Researcher: The target is a dehydrogenase from Actinomycetes: MTDGVNVPTDALRPLDAYVSGHATGDPAHFRDAFLPSAHIEGIRDGAFVSWPLDDYCALFTGSPAPDEQDRVRRLDSVEVHGTVATATMTLIHGPDTFTDVFLLVLVDGAWKIANKVYHRHAQAAV

The starting minibinder is: GIRYFLELFYDSSSDLPLIATVIRDDVNGKPFYSYILDIYDEKTKRHLIYWLSSEDKYLKLLEKIRKRKDFILISSEFIEE

This is the structural model for those sequences.
Amino acid sequence: MTDGVNVPTDALRPLDAYVSGHATGDPAHFRDAFLPSAHIEGIRDGAFVSWPLDDYCALFTGSPAPDEQDRVRRLDSVEVHGTVATATMTLIHGPDTFTDVFLLVLVDGAWKIANKVYHRHAQAAV
Amino acid sequence: GIRYFLELFYDSSSDLPLIATVIRDDVNGKPFYSYILDIYDEKTKRHLIYWLSSEDKYLKLLEKIRKRKDFILISSEFIEE
Repeated sequence: MTDGVNVPTDALRPLDAYVSGHATGDPAHFRDAFLPSAHIEGIRDGAFVSWPLDDYCALFTGSPAPDEQDRVRRLDSVEVHGTVATATMTLIHGPDTFTDVFLLVLVDGAWKIANKVYHRHAQAAV
Repeated sequence: GIRYFLELFYDSSSDLPLIATVIRDDVNGKPFYSYILDIYDEKTKRHLIYWLSSEDKYLKLLEKIRKRKDFILISSEFIEE
């Protein structure tokens, strides 16, 4: 029996902060989760979109989305390799389901998201 | 500040821990609750973690997980920070 508790790795901390940003609508959580140099990138309406962190944060109002009670977020995988990691999450946000893929890095003793790319699954519930 | 309730469940038949966390925070002066289920799957060596904002969905998911396995509540703590 391990020490009685199965605790997530420290690399999961920025993912918790990322989820808190979405859940609360408070972009301070994204600033805790991401490196300042981070971009949030994906395909929207057939075109590549790359948002610097400040632009991403500006999309959030400081309040939870009206449908937050219906939203579900799930960690699908995490793999840690020394000072870097990859992670994949599924986010069910209303009619949209997203696969988020993260690159993580250990910087000055803290794990941060270096980049997030995403795929939007049209009407595919999980 | 932040208040949370931690529950640790243990599946005696498969040696799989389940950690259930309820976190209370304040958003715009109103209580905001987060519900986290963390299940370590020994077969895949993966954490299966869910984040929910609905108590009803959390309790239903927790009940389904507990009923599929013979989980035993090992400890329960209330933490206020």

Modeller: All the structures and binding effects we discuss come from a prediction model, not from laboratory measurement.

Researcher: The first mutant combines R3Y, L8Y and W51Y. In the binder, R3 has no steady contact and L8 touches target V5. W51 hydrogen-bonds to target D16 and the R73 backbone, and lies against V19, R73, R74, L75 and M89.

Modeller: Together they are predicted to improve binding, so this becomes the reference. Y3 makes no steady contact and Y8 only grazes V5. Y51 keeps the hydrogen bonds and the packing with V19 and R73, while binder I49 gains target L12. No single swap can take the credit.

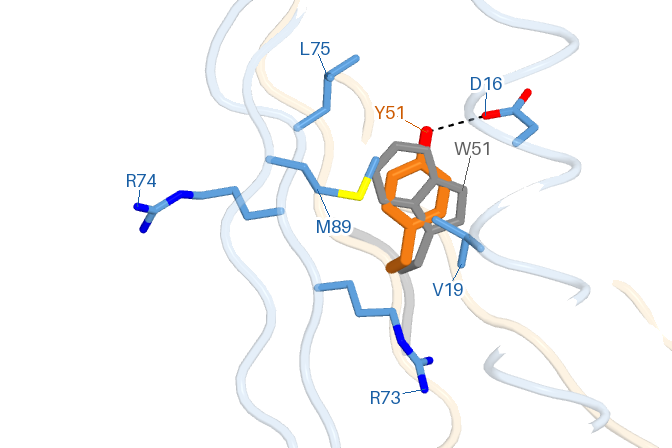
W51Y near target D16, V19, R73, R74, L75 and M89, with the old side chain gray, the new one orange and target residues blue. Only one of the repeated predictions is pictured each time, with dashes for its possible hydrogen bonds; a bond that most other predictions lack is treated as absent in the text.

Researcher: What about Y51Q, replacing that ring on the binder's fourth strand, beside target D16, V19 and R73?

Modeller: It is predicted to impair binding severely, and no reliable complex emerges. Glutamine can hydrogen-bond, but probably cannot replace the ring's broad packing surface.

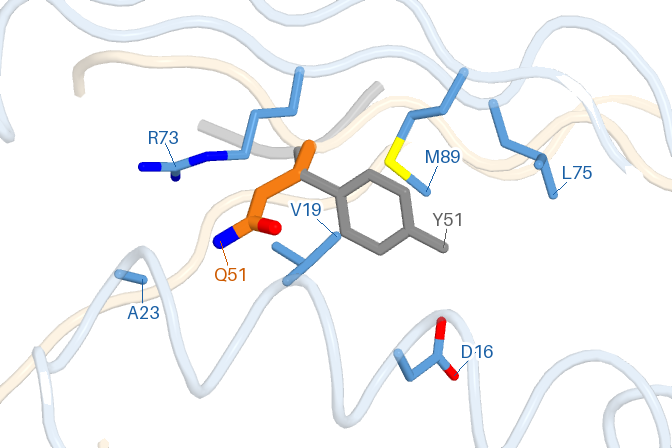
Y51Q laid onto the earlier pose, near target D16, V19 and R73.

Researcher: And G1M, at the binder's tip, where glycine has no steady partner?

Modeller: Predicted binding is essentially unchanged. Methionine finds no partner either, and although binder Y51 picks up target M89, the reference stays.

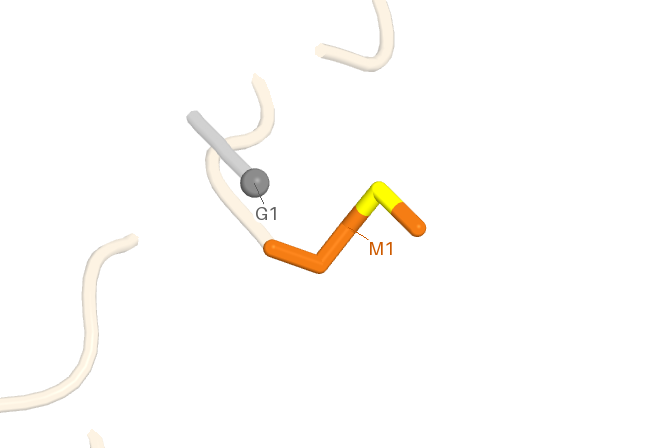
G1M, with no target residue close enough to draw.

Researcher: Next come F32M, H47N and Y51T together. Binder F32 touches target A23, P64 and E68, H47 touches L12, and Y51 sits against D16, V19 and R73.

Modeller: The prediction is a large impairment, with no dependable placement of the binder. Removing these rings probably costs packing, but their effects cannot be separated here.

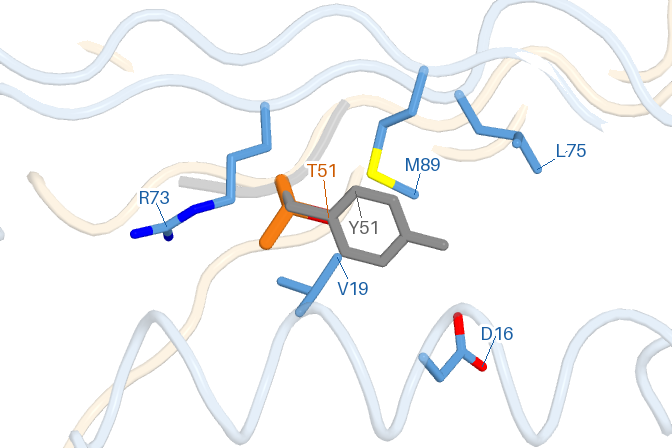
Y51T laid onto the earlier pose, near target D16, V19 and R73.

Researcher: P17R changes a proline in the binder's second strand that just brushes target V5.

Modeller: That is predicted to improve binding and joins the reference. Arginine only skims target G4, so contacts don't explain the gain. The strand may prefer a residue with the backbone NH that proline lacks.

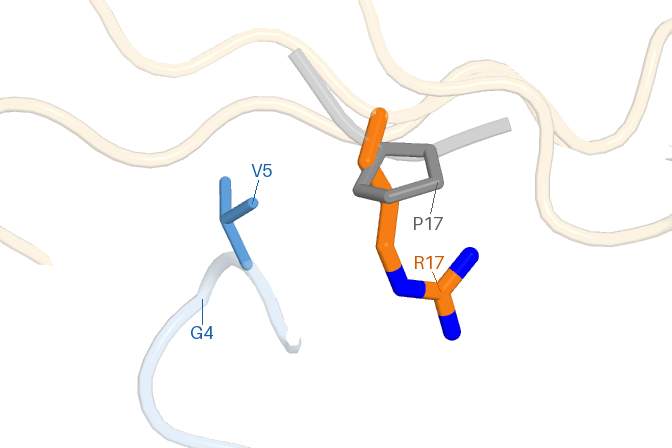
P17R beside target G4 and V5.

Researcher: How does Y50Q fare? The binder's tyrosine rests against target R74.

Modeller: It is expected to impair binding greatly. Glutamine still reaches R74, and binder Y51 gains target M89, but binder K57 loses target D70. An aromatic face may suit arginine's flat, charged end better than an amide does.

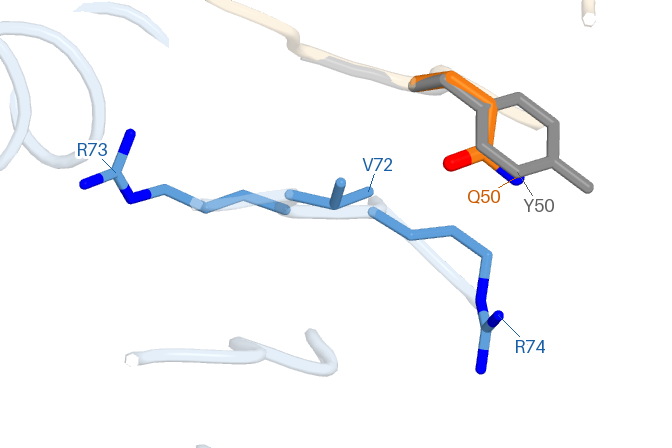
Y50Q beside target V72, R73 and R74.

Researcher: Take V27T, in the binder's second strand, where valine touches target T24.

Modeller: The model predicts impaired binding. Threonine holds no steady contact. It is about valine's size, so trading a methyl for a hydroxyl probably spoils a nonpolar contact.

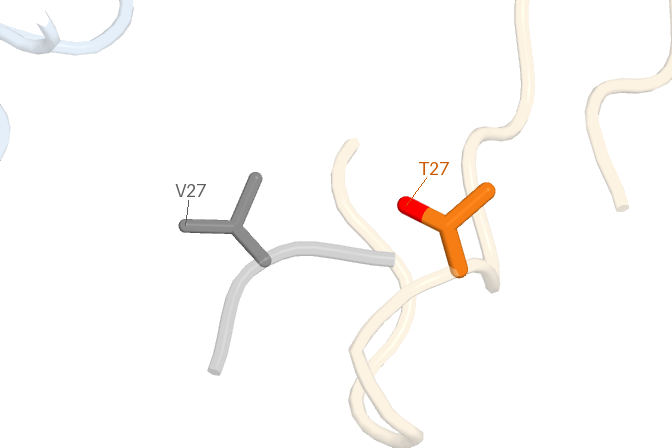
V27T, with the old binder laid onto the new pose and no target residue close enough to draw.

Researcher: Y51W restores the original tryptophan where the binder's tyrosine meets target D16, V19 and R73.

Modeller: Predicted binding stays about level, so the reference keeps tyrosine. Tryptophan makes the same hydrogen bonds and also reaches target R74, L75 and M89, without evident benefit. Either ring seems adequate, which suggests the first mutant's gain may owe more to its other swaps.

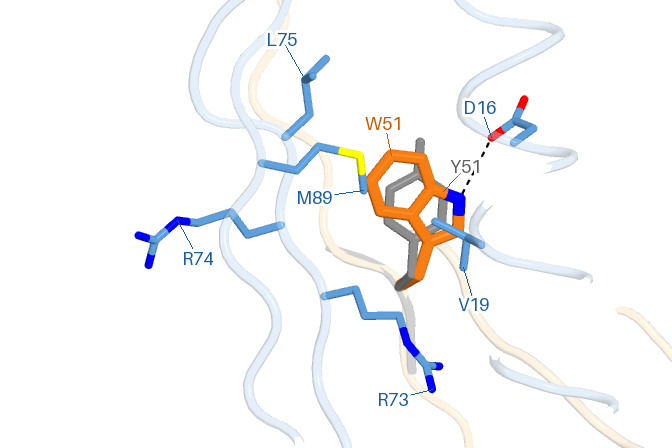
Y51W near target D16, V19, R73, R74, L75 and M89.

Researcher: What does V27L do to the binder valine's contact with target T24?

Modeller: This swap is predicted to improve binding and is carried forward. Leucine keeps T24 and adds P64 in a target loop. It is nonpolar like valine, and its longer reach probably lets it bridge both.

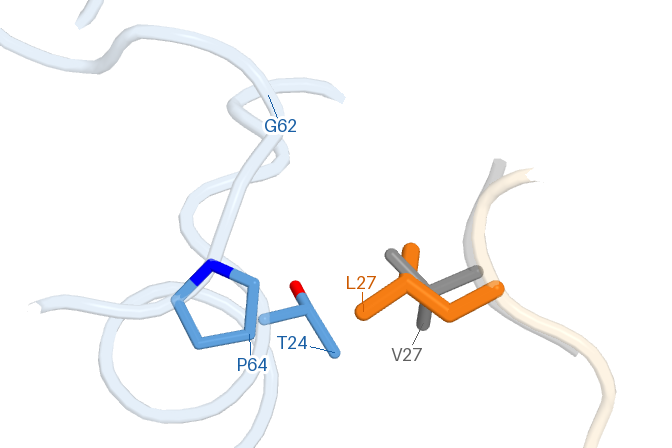
V27L near target T24, G62 and P64.

Researcher: Then L52M, where the binder's fourth strand leans on target V72?

Modeller: There is no appreciable change in predicted binding, and leucine stays. Methionine also touches V72, and as another flexible, nonpolar side chain it seems to do the same job.

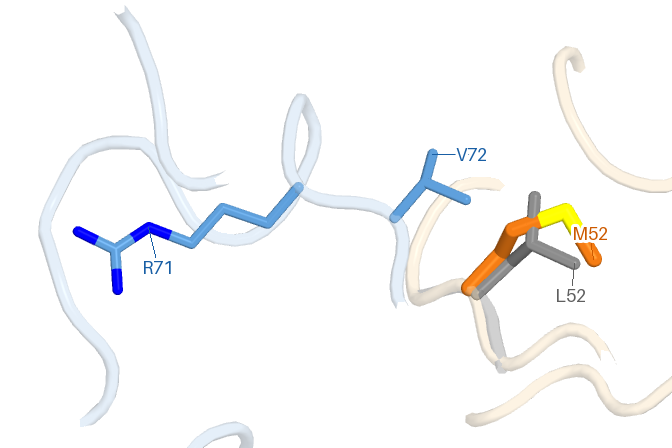
L52M beside target R71 and V72.

Researcher: Consider R17V, Y51K and S54K. Binder R17 and S54 lightly touch target N6 and Q69, respectively, and Y51 engages D16, V19 and R73.

Modeller: The combination is predicted to impair binding heavily, leaving the complex uncertain. Lysine at 51 could in principle pair with D16, but it lacks a ring and brings positive charge near R73. That is my suspect, though the other swaps may contribute.

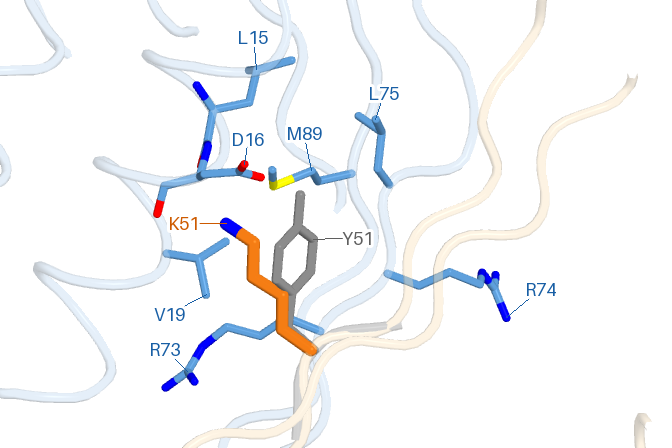
Y51K laid onto the earlier pose, near target D16, V19 and R73.

Researcher: Another mutant has Y8M, L48I and Y51E. Binder Y8 has no steady partner, L48 touches target R74, and Y51 has its usual contacts with D16, V19 and R73.

Modeller: Predicted binding is badly impaired, with no trustworthy arrangement of the chains. Glutamate would put negative charge beside D16, but this mutant cannot single out a cause.

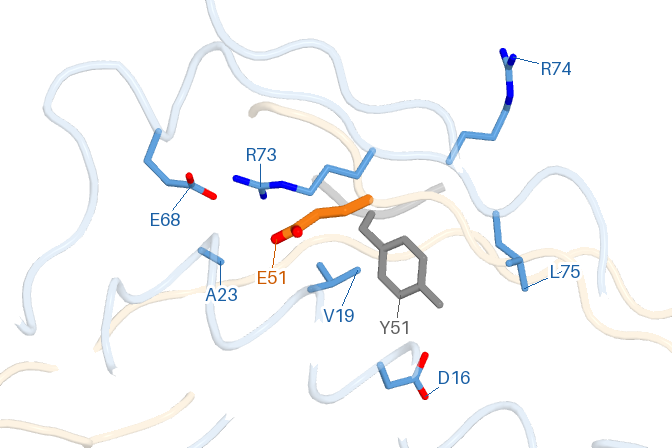
Y51E laid onto the earlier pose, near target D16, V19, E68 and R73.

Researcher: What about I49P? That binder isoleucine contacts target L12 and L75, and its backbone hydrogen-bonds with L75.

Modeller: A major impairment is predicted, and the binder cannot be placed with confidence. Proline cannot donate a backbone hydrogen bond and distorts strands, so it probably disrupts the pairing with the target's strand.

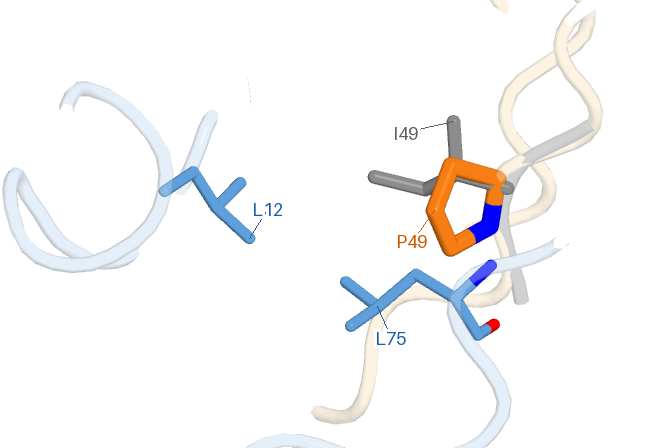
I49P laid onto the earlier pose, near target L12 and L75.

Researcher: Now F32M alone, in the binder's third strand. The phenylalanine currently covers target A23 and T24.

Modeller: It is predicted to impair binding. Methionine keeps T24 but not A23, and binder L27 loses both T24 and P64. The rigid ring may support the neighbouring leucine as well as making its own contacts.

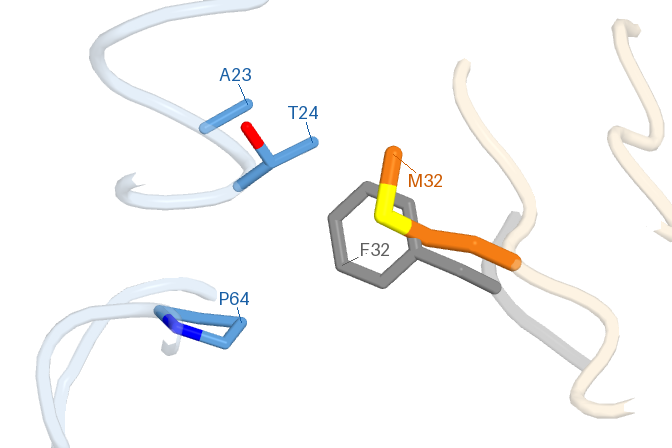
F32M near target A23, T24 and P64.

Researcher: And Y51E by itself, replacing the binder's ring at target D16, V19 and R73?

Modeller: Binding is predicted to be sharply impaired, without a credible complex. This swap alone could therefore account for the earlier mutant containing it. Repulsion from D16 may contribute, but neutral glutamine also fares badly, so the lost ring is the likelier common cause.

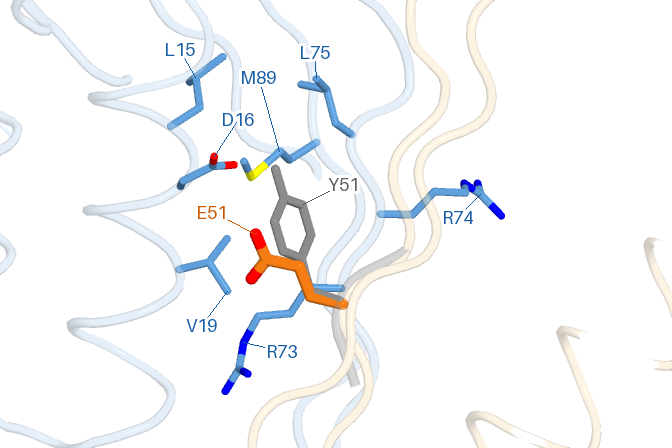
Y51E laid onto the earlier pose, near target D16, V19, R73 and L75.

Researcher: How about L52Y, at the binder leucine touching target V72?

Modeller: The model expects it to impair binding substantially. Tyrosine still meets V72, but binder L27 trades target P64 for D26, H47 loses target L12, and K57 loses target D70. Since methionine is tolerated, the bulky, rigid ring may be shifting the whole binder.

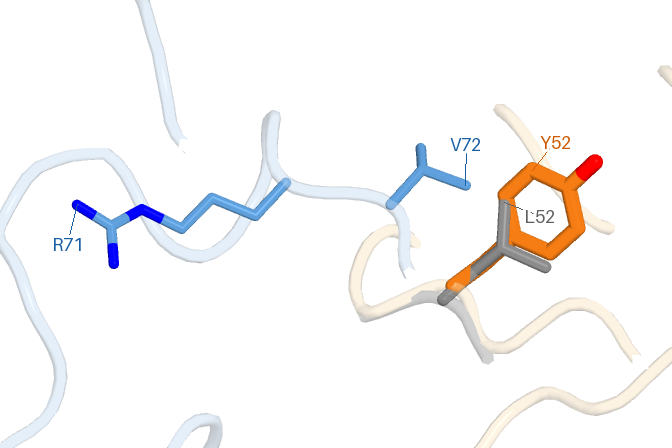
L52Y beside target R71 and V72.

Researcher: Take L27I, F32V and Y51F together. Binder L27 touches target T24 and P64, F32 touches A23 and T24, and Y51 meets D16, V19 and R73.

Modeller: They are predicted to impair binding drastically, and no convincing complex results. Phenylalanine keeps the ring but lacks the hydroxyl for D16, while the other swaps reshape the patch over T24. Any of these could matter, so the hydroxyl's importance remains unsettled.

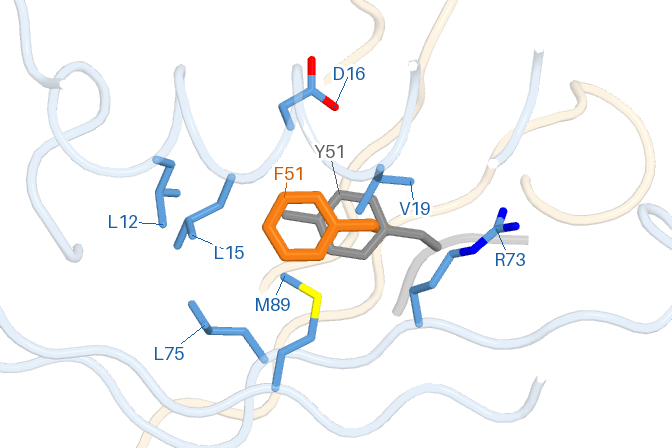
Y51F near target D16, V19, R73 and L75.

Researcher: Which design comes out best overall?

Modeller: The reference carrying R3Y, L8Y, P17R, V27L and W51Y. It has a confidently modelled interface and is predicted to bind far better than the start: GIYYFLEYFYDSSSDLRLIATVIRDDLNGKPFYSYILDIYDEKTKRHLIYYLSSEDKYLKLLEKIRKRKDFILISSEFIEE

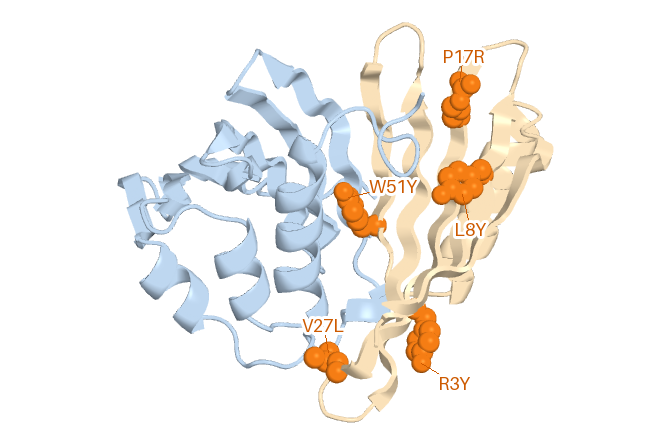
The final complex, with the target pale blue, the binder pale orange and side chains that differ from the start as orange spheres.

Researcher: So what does this target want from a binder?

Modeller: The predictions favor a strand that pairs with the target's backbone at R73 and L75, through binder positions 51 and 49. Position 51 suits an aromatic ring that can hydrogen-bond to target D16, either tyrosine or tryptophan. Along that strand, they favor isoleucine at 49 against target L12 and L75, tyrosine at 50 against R74, and leucine or methionine at 52 against V72.

A second patch suits binder L27 and F32, nonpolar side chains covering target A23, T24 and P64. Binder N28, H47, L48, S53 and K57 also make contacts, but none is varied alone. At the margin, arginine at 17 is preferred to proline.

The predictions argue against proline at 49, glutamine at 50, glutamine or glutamate at 51, tyrosine at 52, threonine at 27 and methionine at 32.